# Design review of a peroxiredoxin minibinder

The target was a peroxiredoxin from Alphaproteobacteria.

Target sequence: MPGMRKSLKKQGLAIVFAEANHARLHGGLSLALAAAALGRPVRLFFQGEAVCALQVERHWAGDKAYRAGGLPQLSELLDQAIGLGLPIMACESGIHLCSLSAQGLIAGVETGGLVAFLADAREDELLFV

Starting minibinder: GSLKDEILKIAKEYEGKSDREFLSALRDFLSAHKDSASEEEIYEIVKVMARELDEERFLAAIVFALVEVGDTKLAKVGIKIMKEMRAQ

A model of the two together, with the target as the first chain:
């Protein structure tokens, strides 16, 4: 039996997050996970203020309302993305913008730039959130 | 029947059906039990799914449980068991 890795023939999805906005981050991460569950390779890039969402102990005011509605919290979506092994890259300028150090990012996040991210994405479908 | 028996029945009944049909049945099952299932029952459910579903469907079920149903506990056990399977 082959491993749990999906076929490399499926159209990849490369998602760029630009905003530190709870609803957009939640929707984009949910979309990423759904695409991955359907066998698509998915990679994520966080730039600008969106990098602040990758802080180890980030708390979001919006999480309370989402939990009340039966939806997962942002941290739970990120945890699943990491657990599934989705590549996550944080822009170095965004790290400085959020006043973070490398130790301030959740485990499993690579640092790099948009050029490197797009080079890895090649023919992936590109989504800007 | 037990939750283990119910999920086994679903896995077998939907073996030849589309992912959409399977996930619809899974939604009903998980929604009925996510607030009442014990940690042991959750582990048993995930083990049945890991054993009975093919790789793609198991992954879809684990993500679906979190993203569509909000069953965080089951989804976390799913990731744990997936990693144990990959380590073998």
């Amino acid at each position: 039996m082959p491993g749990m890795r999906k076929s490399l023939k499926k159209q990849g999805l490369a998602i760029v997050f630009a905003e530190a906005n709870h609803a957009r981050l939640h929707g984009g991460l949910s979309l990423a996970l759904a695409a991955a569950a359907l066998g698509r390779p998915v990679r994520l890039f966080f730039q600008g203020e969106a990098v602040c969402a990758l802080q180890v102990e980030r708390h979001w005011a919006g999480d309370k309302a989402y939990r009340a509605g039966g939806l997962p919290q942002l941290s739970e979506l990120l945890d699943q993305a990491i657990g599934l092994g989705l590549p996550i890259m944080a822009c170095e300028s965004g790290i400085h913008l959020c006043s973070l150090s490398a130790q301030g990012l959740i485990a499993g996040v690579e640092t790099g730039g948009l050029v490197a991210f797009l080079a890895d994405a090649r023919e992936d479908e590109l989504l800007f959130v | 029947g037990s939750l283990k028996d119910e999920i086994l029945k679903i896995a077998k009944e939907y073996e030849g059906k589309s992912d959409r049909e399977f996930l619809s049945a899974l939604r009903d099952f998980l929604s009925a039990h996510k607030d009442s299932a014990s940690e042991e029952e959750i582990y048993e459910i995930v083990k049945v799914m890991a054993r009975e579903l093919d790789e793609e469907r198991f992954l879809a079920a684990i993500v679906f449980a979190l993203v569509e149903v909000g069953d965080t506990k089951l989804a976390k056990v799913g990731i744990k068991i997936m990693k144990e399977m990959r380590a073998q």

All structures and binding effects described here were predicted by computation, and none is an experimental finding.

## Helices 4 and 5 of the binder

The first variant changed binder Glu55 to Gln, Leu66 to Gly and Arg86 to Trp, and was predicted to destabilize the complex greatly relative to the starting design. Leu66, on helix 4, had rested against target Pro72, Glu76, Leu77 and Gln80, whereas Arg86 only grazed target Leu84 and Glu55 had no lasting contact. The variant could not be placed reliably on the target. Glycine removes the side chain and weakens helices, making position 66 the likeliest cause.

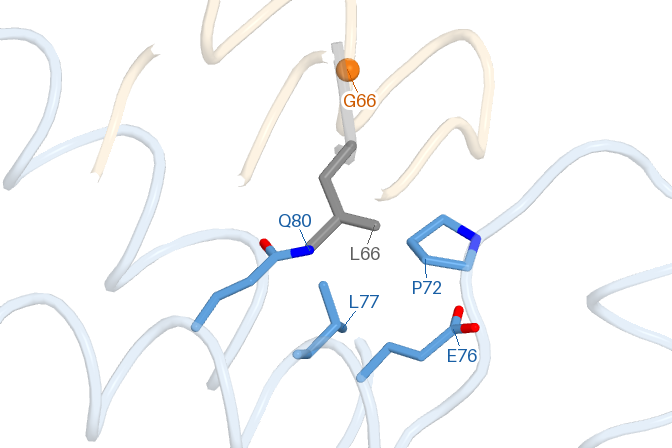
Binder Leu66 to Gly, with the old side chain in gray, the new residue in orange and target Pro72, Glu76, Leu77 and Gln80 in blue. Throughout, dashed lines are the polar contacts of just the one model drawn; only those that persist from model to model count as bonds in the text.

Ala60 to Ile and Ile79 to Leu, also made on the starting binder, were predicted to stabilize the complex. Alanine had scarcely reached target Ala37, while isoleucine packed against both Ala37 and Leu38. On helix 5, Leu79 kept target Gly83 and Leu84 but left Gln80. Binder Val63 also lost target Gln80, and binder Leu59 gained target Ala37. Fuller cover of a nonpolar patch may explain the gain, although neither substitution was tested alone. This variant became the running best.

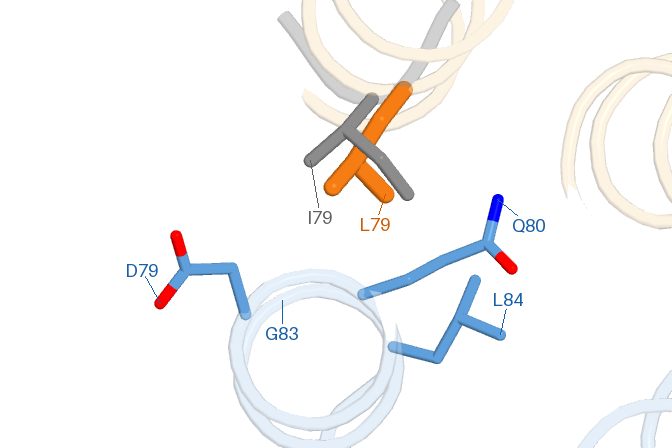
Binder Ile79 to Leu beside target Asp79, Gln80, Gly83 and Leu84.

With binder Leu59 to Lys and Val67 to Leu, the prediction was a large destabilization. Leu59 had lain against target Ala37 and Leu84, and Val67 against target Ser30 and Leu33. No dependable binding mode emerged to show new contacts. Altering both spots on helix 4 may have upset its seating in this particular sequence, and the variant was dropped.

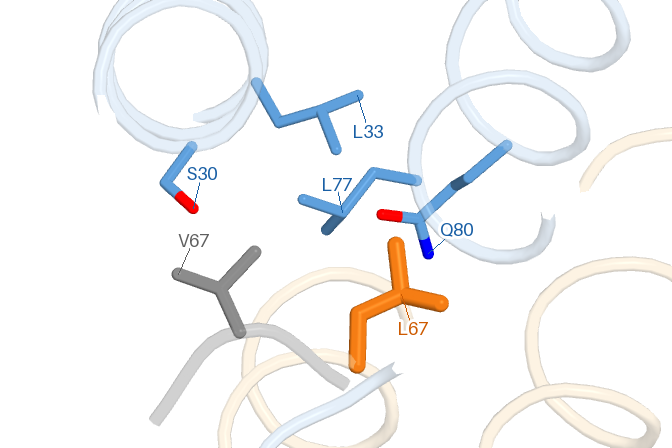
Binder Val67 to Leu, overlaid on the earlier pose, near target Ser30, Leu33, Leu77 and Gln80.

The next variant combined binder Leu59 to Lys and Val67 to Leu with Thr72 to Ser. It too was predicted to destabilize the complex strongly. Thr72 had both hydrogen-bonded to and packed against target Glu76, but the variant's placement was too uncertain to show what serine did. Since the other pair had already fared badly without it, little could be learned about Ser72.

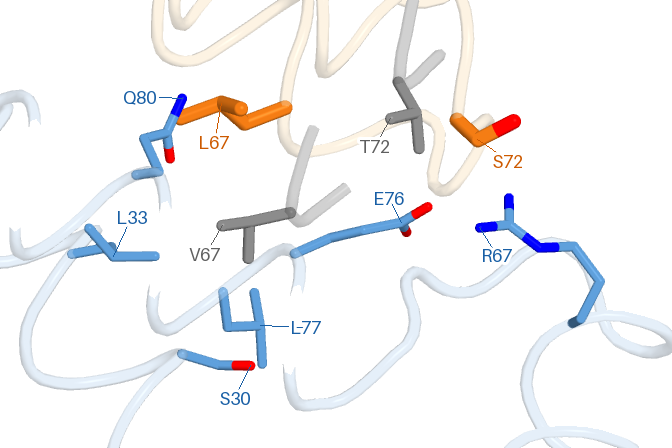
Binder Val67 to Leu and Thr72 to Ser, overlaid on the earlier pose, with target Ser30, Leu33 and Glu76.

Changing binder Asp54 to Leu, Leu66 to Phe and Val67 to Met was predicted to be severely destabilizing. Asp54, in a loop, had no regular partner, but Leu66 and Val67 together spanned the target surface from Pro72 and Leu77 to Ser30 and Leu33. Enlarging these neighbors together may have crowded the interface, though there was no trustworthy arrangement in which to check.

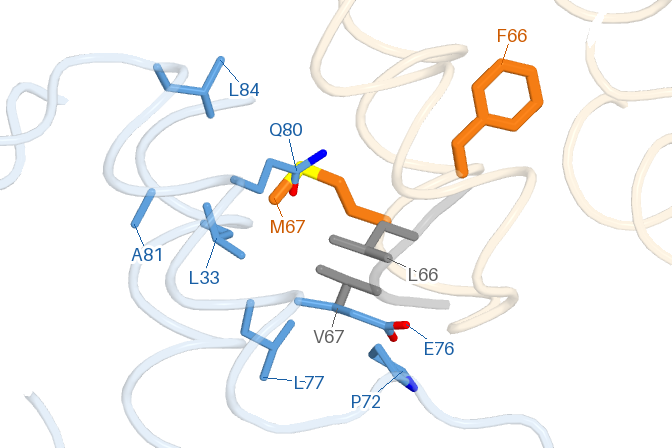
Binder Leu66 to Phe and Val67 to Met, overlaid on the earlier pose, among target Leu33, Pro72, Leu77 and Gln80.

Binder Asp54 to Tyr, Val67 to Ser and Ala75 to Ser came next, and were predicted to destabilize the complex greatly. Val67 had given target Leu33 a nonpolar partner, while Ala75 only brushed target Gln80. The new contacts were unresolved. One plausible cost was exchanging valine for a small polar side chain whose hydroxyl is expensive to bury.

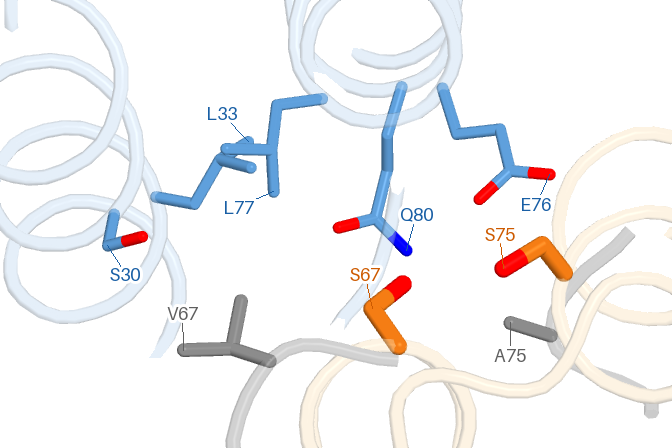
Binder Val67 to Ser and Ala75 to Ser, overlaid on the earlier pose, with target Ser30, Leu33 and Gln80.

For binder Leu59 to Glu, Ile60 to Tyr and Lys83 to Gln, a large destabilization was predicted. Leu59 and Ile60 had covered target Ala37, Leu38 and Leu84 between them, and Lys83 had lightly touched target Gly83. The variant found no convincing position. A carboxylate next to a bulky aromatic ring may have suited this nonpolar surface poorly, but their effects could not be separated.

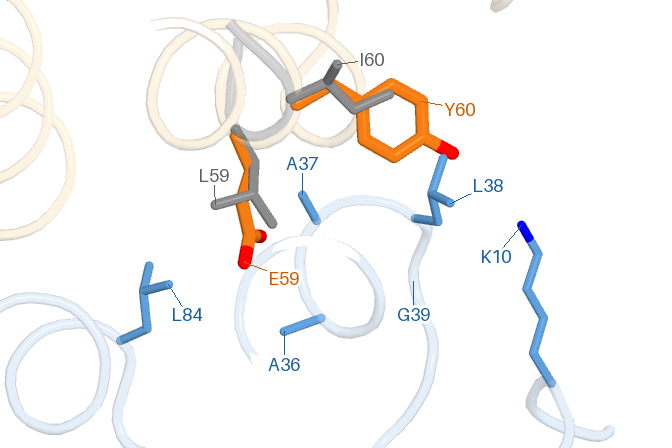
Binder Leu59 to Glu and Ile60 to Tyr near target Ala36, Ala37, Leu38 and Leu84.

A variant carrying binder Glu56 to Gln, Leu66 to Gly and Met82 to Leu was predicted to destabilize the complex sharply. Glu56 had made no steady contact, and Met82 had leaned on target Leu84. As in the first variant, removing the leucine that met target Pro72, Glu76, Leu77 and Gln80 coincided with the loss of a reliable pose, which strengthened the suspicion against Gly66.

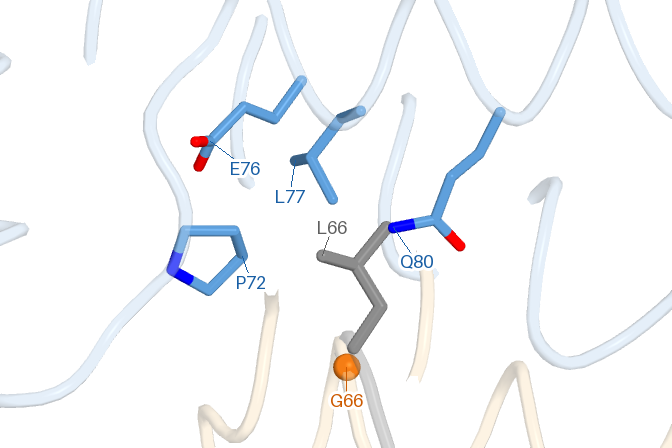
Binder Leu66 to Gly facing target Pro72, Glu76, Leu77 and Gln80.

## The surface around target Ala37

Binder Lys47 to Met, Glu56 to Thr and Ile60 to Lys were together predicted to destabilize the complex greatly. Positions 47 and 56 had no lasting contact before or after. Lys60 still met target Ala37 but lost Leu38, and the hydrogen bonds from the binder's Ile62 backbone to target Gln80 and from binder Thr72 to target Glu76 disappeared. New packing of Thr72 on target Pro72 and Leu79 on target Gln80 did not compensate. A charge on the nonpolar patch may have shifted the whole binder.

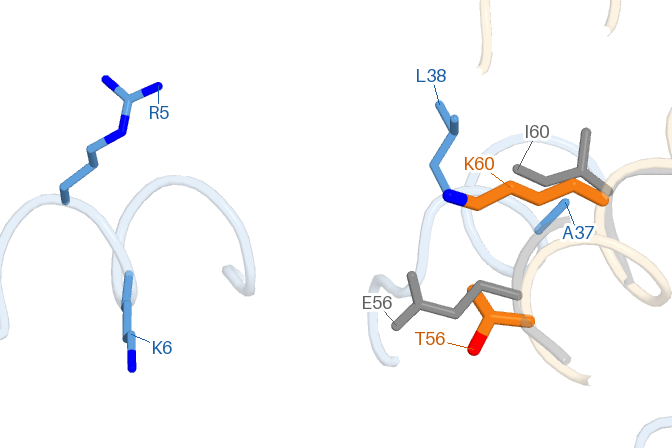
Binder Ile60 to Lys and Glu56 to Thr with target Arg5, Lys6, Ala37 and Leu38.

Pairing binder Arg57 to Glu with Val63 to Phe gave a strong predicted destabilization. Arg57 had no steady partner, whereas Val63 sat against target Leu33 and Ala37 in the middle of the interface. A phenyl ring may have been too large for that space, but the variant's placement was uncertain, and the charge reversal could also have mattered.

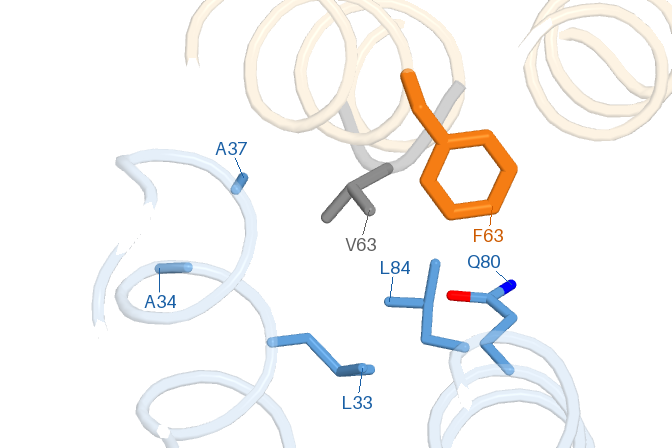
Binder Val63 to Phe among target Leu33, Ala34, Ala37, Gln80 and Leu84.

A variant carrying binder Gly1 to Met, Glu56 to Gln and Thr72 to Ser was predicted to stabilize the complex. Gln56 formed a hydrogen bond to the backbone of target Ala37, where glutamate had made no steady contact. An amide can donate to a backbone carbonyl and a carboxylate cannot, which offered a possible explanation. Ser72 kept the hydrogen bond to target Glu76 without threonine's packing, and Met1 remained unengaged. All three substitutions entered the running best.

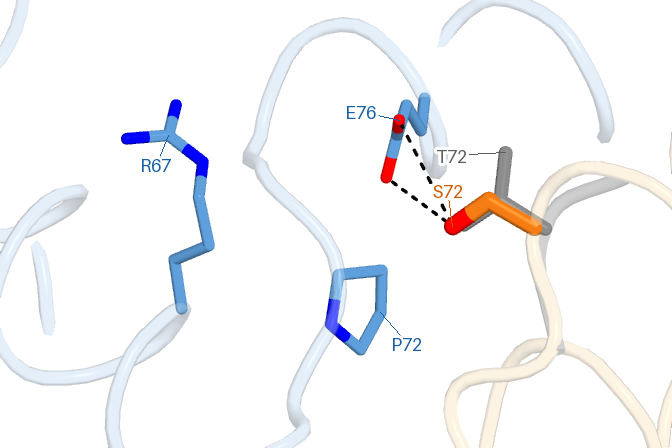
Binder Thr72 to Ser beside target Arg67, Pro72 and Glu76.

## Helix 4 and the target's Pro72 loop

Binder Leu66 to Ile and Val69 to Asn were predicted to destabilize the complex by a wide margin. Ile66 retained target Pro72, Glu76 and Leu77 but lost Gln80, which also lost its hydrogen bond with the backbone of binder Ile62. Position 69 merely skimmed target Gly70 in both designs. Isoleucine branches closer to the backbone than leucine, so the result suggested that shape mattered at position 66 as well as hydrophobicity, although Asn69 may have contributed.

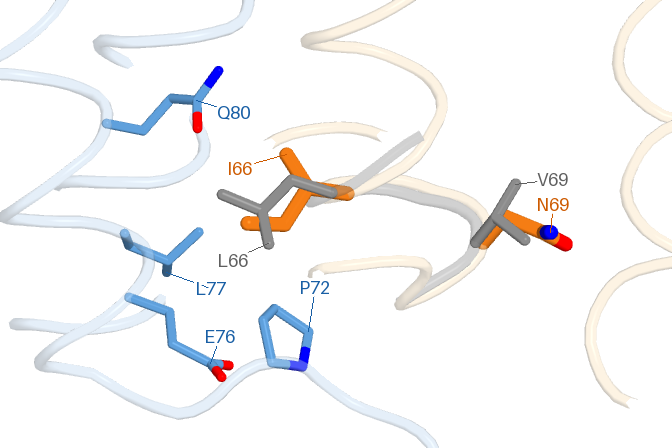
Binder Leu66 to Ile and Val69 to Asn with target Pro72, Glu76, Leu77 and Gln80.

The following variant changed binder Lys34 to Ser, Ile60 to Val and Leu66 to Ile, again with a large predicted destabilization. Lys34 had only grazed target Gly70, and the new contacts could not be established. Ile66 was the substitution shared with the previous variant, and shortening Ile60 may also have weakened the cover of target Ala37 and Leu38.

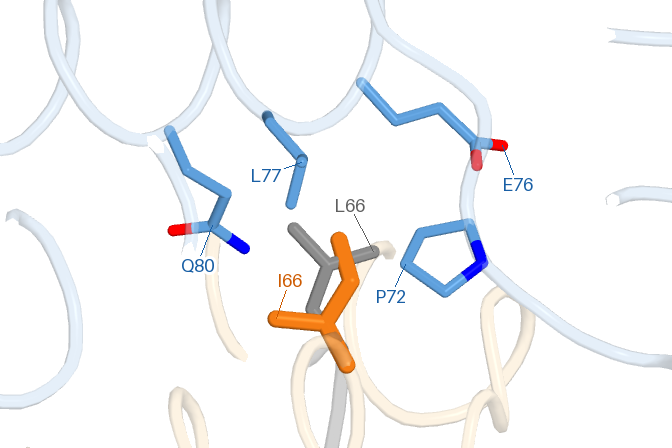
Binder Leu66 to Ile facing target Pro72, Glu76, Leu77 and Gln80.

With binder Ile60 to Phe, Gly70 to Gln and Arg86 to Val, the complex was predicted to be greatly destabilized. The binder's Gly70 had brushed the target's Gly70 and Pro72, and Arg86 had just reached target Leu84. No reliable pose was found. Phenylalanine may have fitted poorly against target Ala37 and Leu38, or the binder loop between helices 4 and 5 may have needed glycine's flexibility.

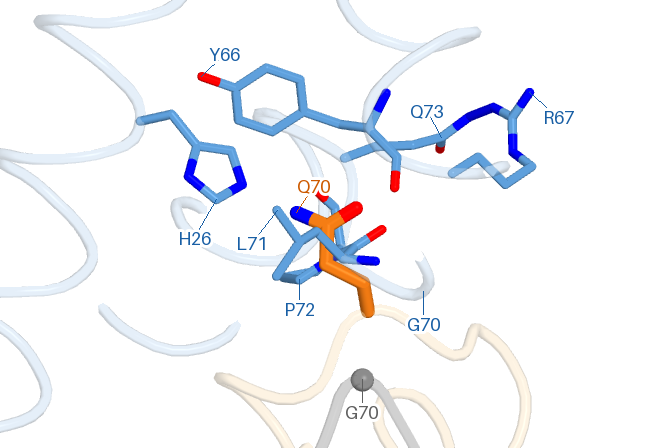
Binder Gly70 to Gln, overlaid on the earlier pose, near target Gly70, Leu71, Pro72 and Gln73.

Binder Gln56 to Arg, Leu59 to Ile and Ile60 to Tyr were predicted to destabilize the complex severely. All three original residues had engaged target Ala37, Gln56 by a hydrogen bond and the others by packing. Their replacements could not be located with confidence. Every variant with an aromatic ring at position 60 had fared badly, which hinted at a size limit, though always alongside other substitutions.

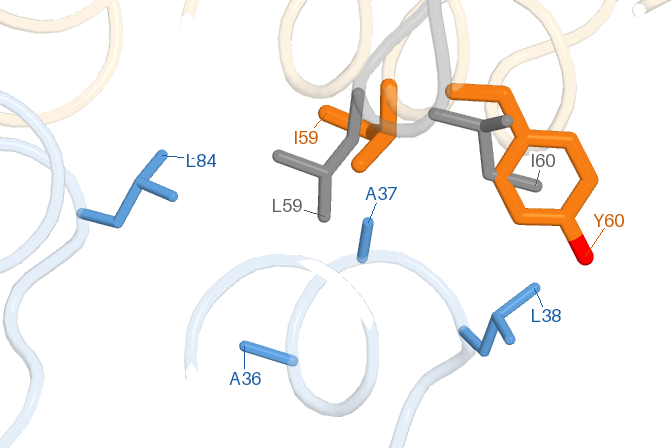
Binder Leu59 to Ile and Ile60 to Tyr, overlaid on the earlier pose, with target Ala36, Ala37, Leu38 and Leu84.

## The edge at target Gly83 and Leu84

Changing binder Leu59 to Lys, Ser72 to Thr and Leu79 to Val was predicted to destabilize the complex, though less drastically. Lys59 kept target Ala37 and Val79 kept target Gly83, but both let go of target Leu84. Binder Met82 settled against that leucine, and Thr72 restored packing on target Glu76 while keeping the hydrogen bond. Thinner overall cover of target Leu84 was a reasonable explanation. The running best stayed unchanged.

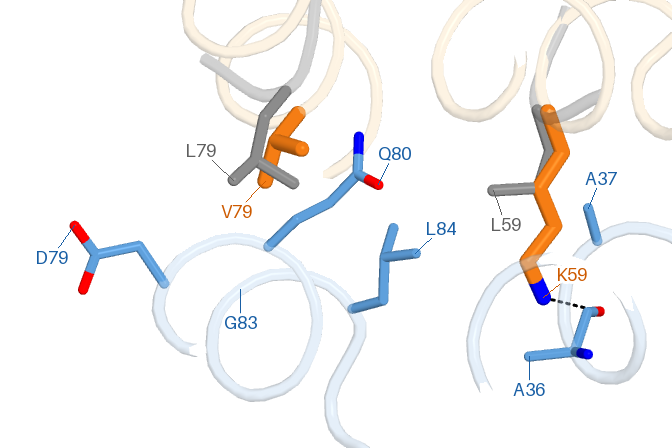
Binder Leu79 to Val and Leu59 to Lys near target Ala37, Gln80, Gly83 and Leu84.

Changing binder Leu59 to Lys, Phe64 to Ala and Met82 to Phe was predicted to stabilize the complex. Lys59 again held target Ala37 and lost Leu84, but Phe82 packed on that leucine, which methionine had only grazed in the running best. Position 64 had no steady target contact in either form. Binder Leu79 gained target Gln80, and binder Val67 lost target Ser30. Target Arg5 formed a salt bridge with binder Asp19 while also nearing the like charge of binder Arg57. The ring may have replaced the packing given up at position 59, but no substitution was isolated. All three were carried forward.

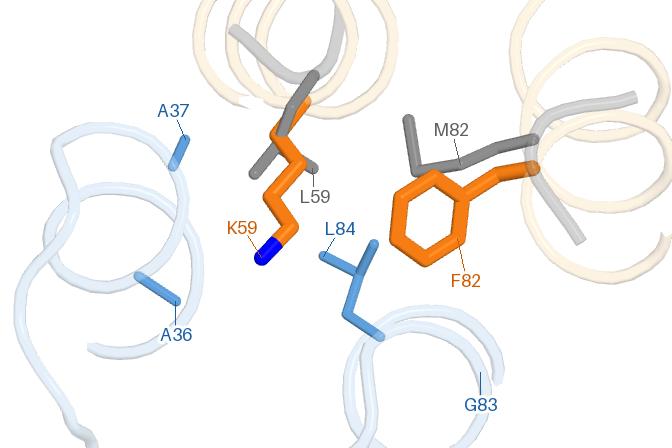
Binder Leu59 to Lys and Met82 to Phe near target Ala36, Ala37, Gly83 and Leu84.

## The helix bearing target Ser30 and Leu33

For binder Ser31 to Thr, Val67 to Leu and Met85 to Lys, the prediction was a stabilized complex, and this variant became the running best. Leu67 packed against target Ser30, where valine had been touching Leu33. Positions 31 and 85 had no lasting contact before or after. Binder Arg57 gained packing on target Arg5, and binder Leu66 lost target Leu77. Lys59 and Leu67, strongly disfavored as a pair earlier, were now both present. The other substitutions presumably made the difference, but the contacts did not show how.

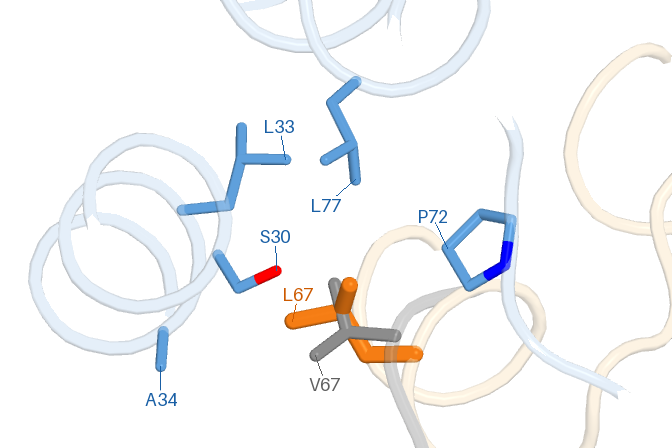
Binder Val67 to Leu among target Ser30, Leu33, Ala34, Pro72 and Leu77.

Binder Gln56 to Glu, Ile60 to Ala and Leu67 to Val restored three starting residues and were predicted to destabilize the complex greatly. Gln56 had by then come to rest on target Leu38 and Gly39, whereas glutamate only skimmed target Lys6 and Ala37. Ala60 kept target Ala37 without Leu38, and Val67 touched target Ser30 and Leu33. Binder Lys59 and Leu66 gained target Leu84 and Leu77, respectively, while binder Arg57 left target Arg5 and binder Leu79 left target Asp79. Uncovering target Leu38 was a likely cost, consistent with the earlier variants at position 60.

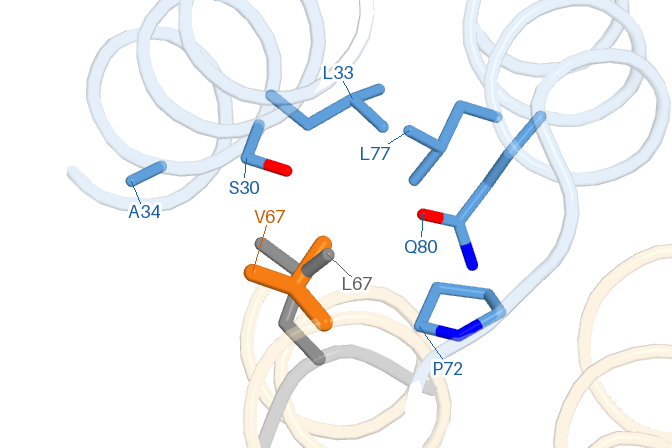
Binder Leu67 to Val among target Ser30, Leu33, Ala34, Pro72 and Leu77.

## The interface as a whole

The best design overall was the variant that added Thr31, Leu67 and Lys85. It also carried Met1, Gln56, Lys59, Ile60, Ala64, Ser72, Leu79 and Phe82, and was predicted to form a far more stable complex than the starting design, with a confidently modelled interface.

Final minibinder: MSLKDEILKIAKEYEGKSDREFLSALRDFLTAHKDSASEEEIYEIVKVMARELDEQRFKIAIVAALLEVGDSKLAKVGLKIFKEKRAQ

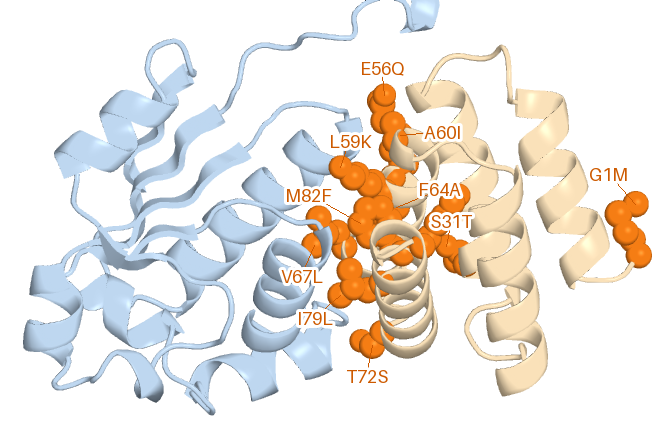
The whole final complex, with the target in pale blue, the binder in pale orange and side chains that differ from the start as orange spheres.

The predictions favored a closely fitted aliphatic face on binder helix 4: Ile60 on target Ala37 and Leu38, Val63 on target Leu33 and Ala37, and Leu66 on target Pro72, Glu76 and Gln80. Binder position 67 suited valine or leucine near target Ser30, depending on the surrounding sequence. On helix 5, they favored large nonpolar side chains, Leu79 and Phe82, over target Leu84, and accepted Lys59 only in designs that also had Phe82 and Ala64.

Polar groups completed the favored interface. A small hydroxyl side chain at binder position 72 hydrogen-bonded to target Glu76, the backbone of binder Ile62 to target Gln80, and binder Arg86 to the backbone of target Gly83. A neutral amide at binder position 56 lay against target Leu38 and Gly39. In the final model, target Arg5 took binder Asp54 as its salt-bridge partner, with binder Arg57 packed alongside despite the like charge.

The predictions disfavored binders with glycine, isoleucine or phenylalanine at 66, phenylalanine at 63, serine or methionine at 67, valine at 79, or a smaller, charged or aromatic replacement for Ile60. Each of these was tried with other substitutions, so they are best treated as cautions that may depend on the rest of the binder.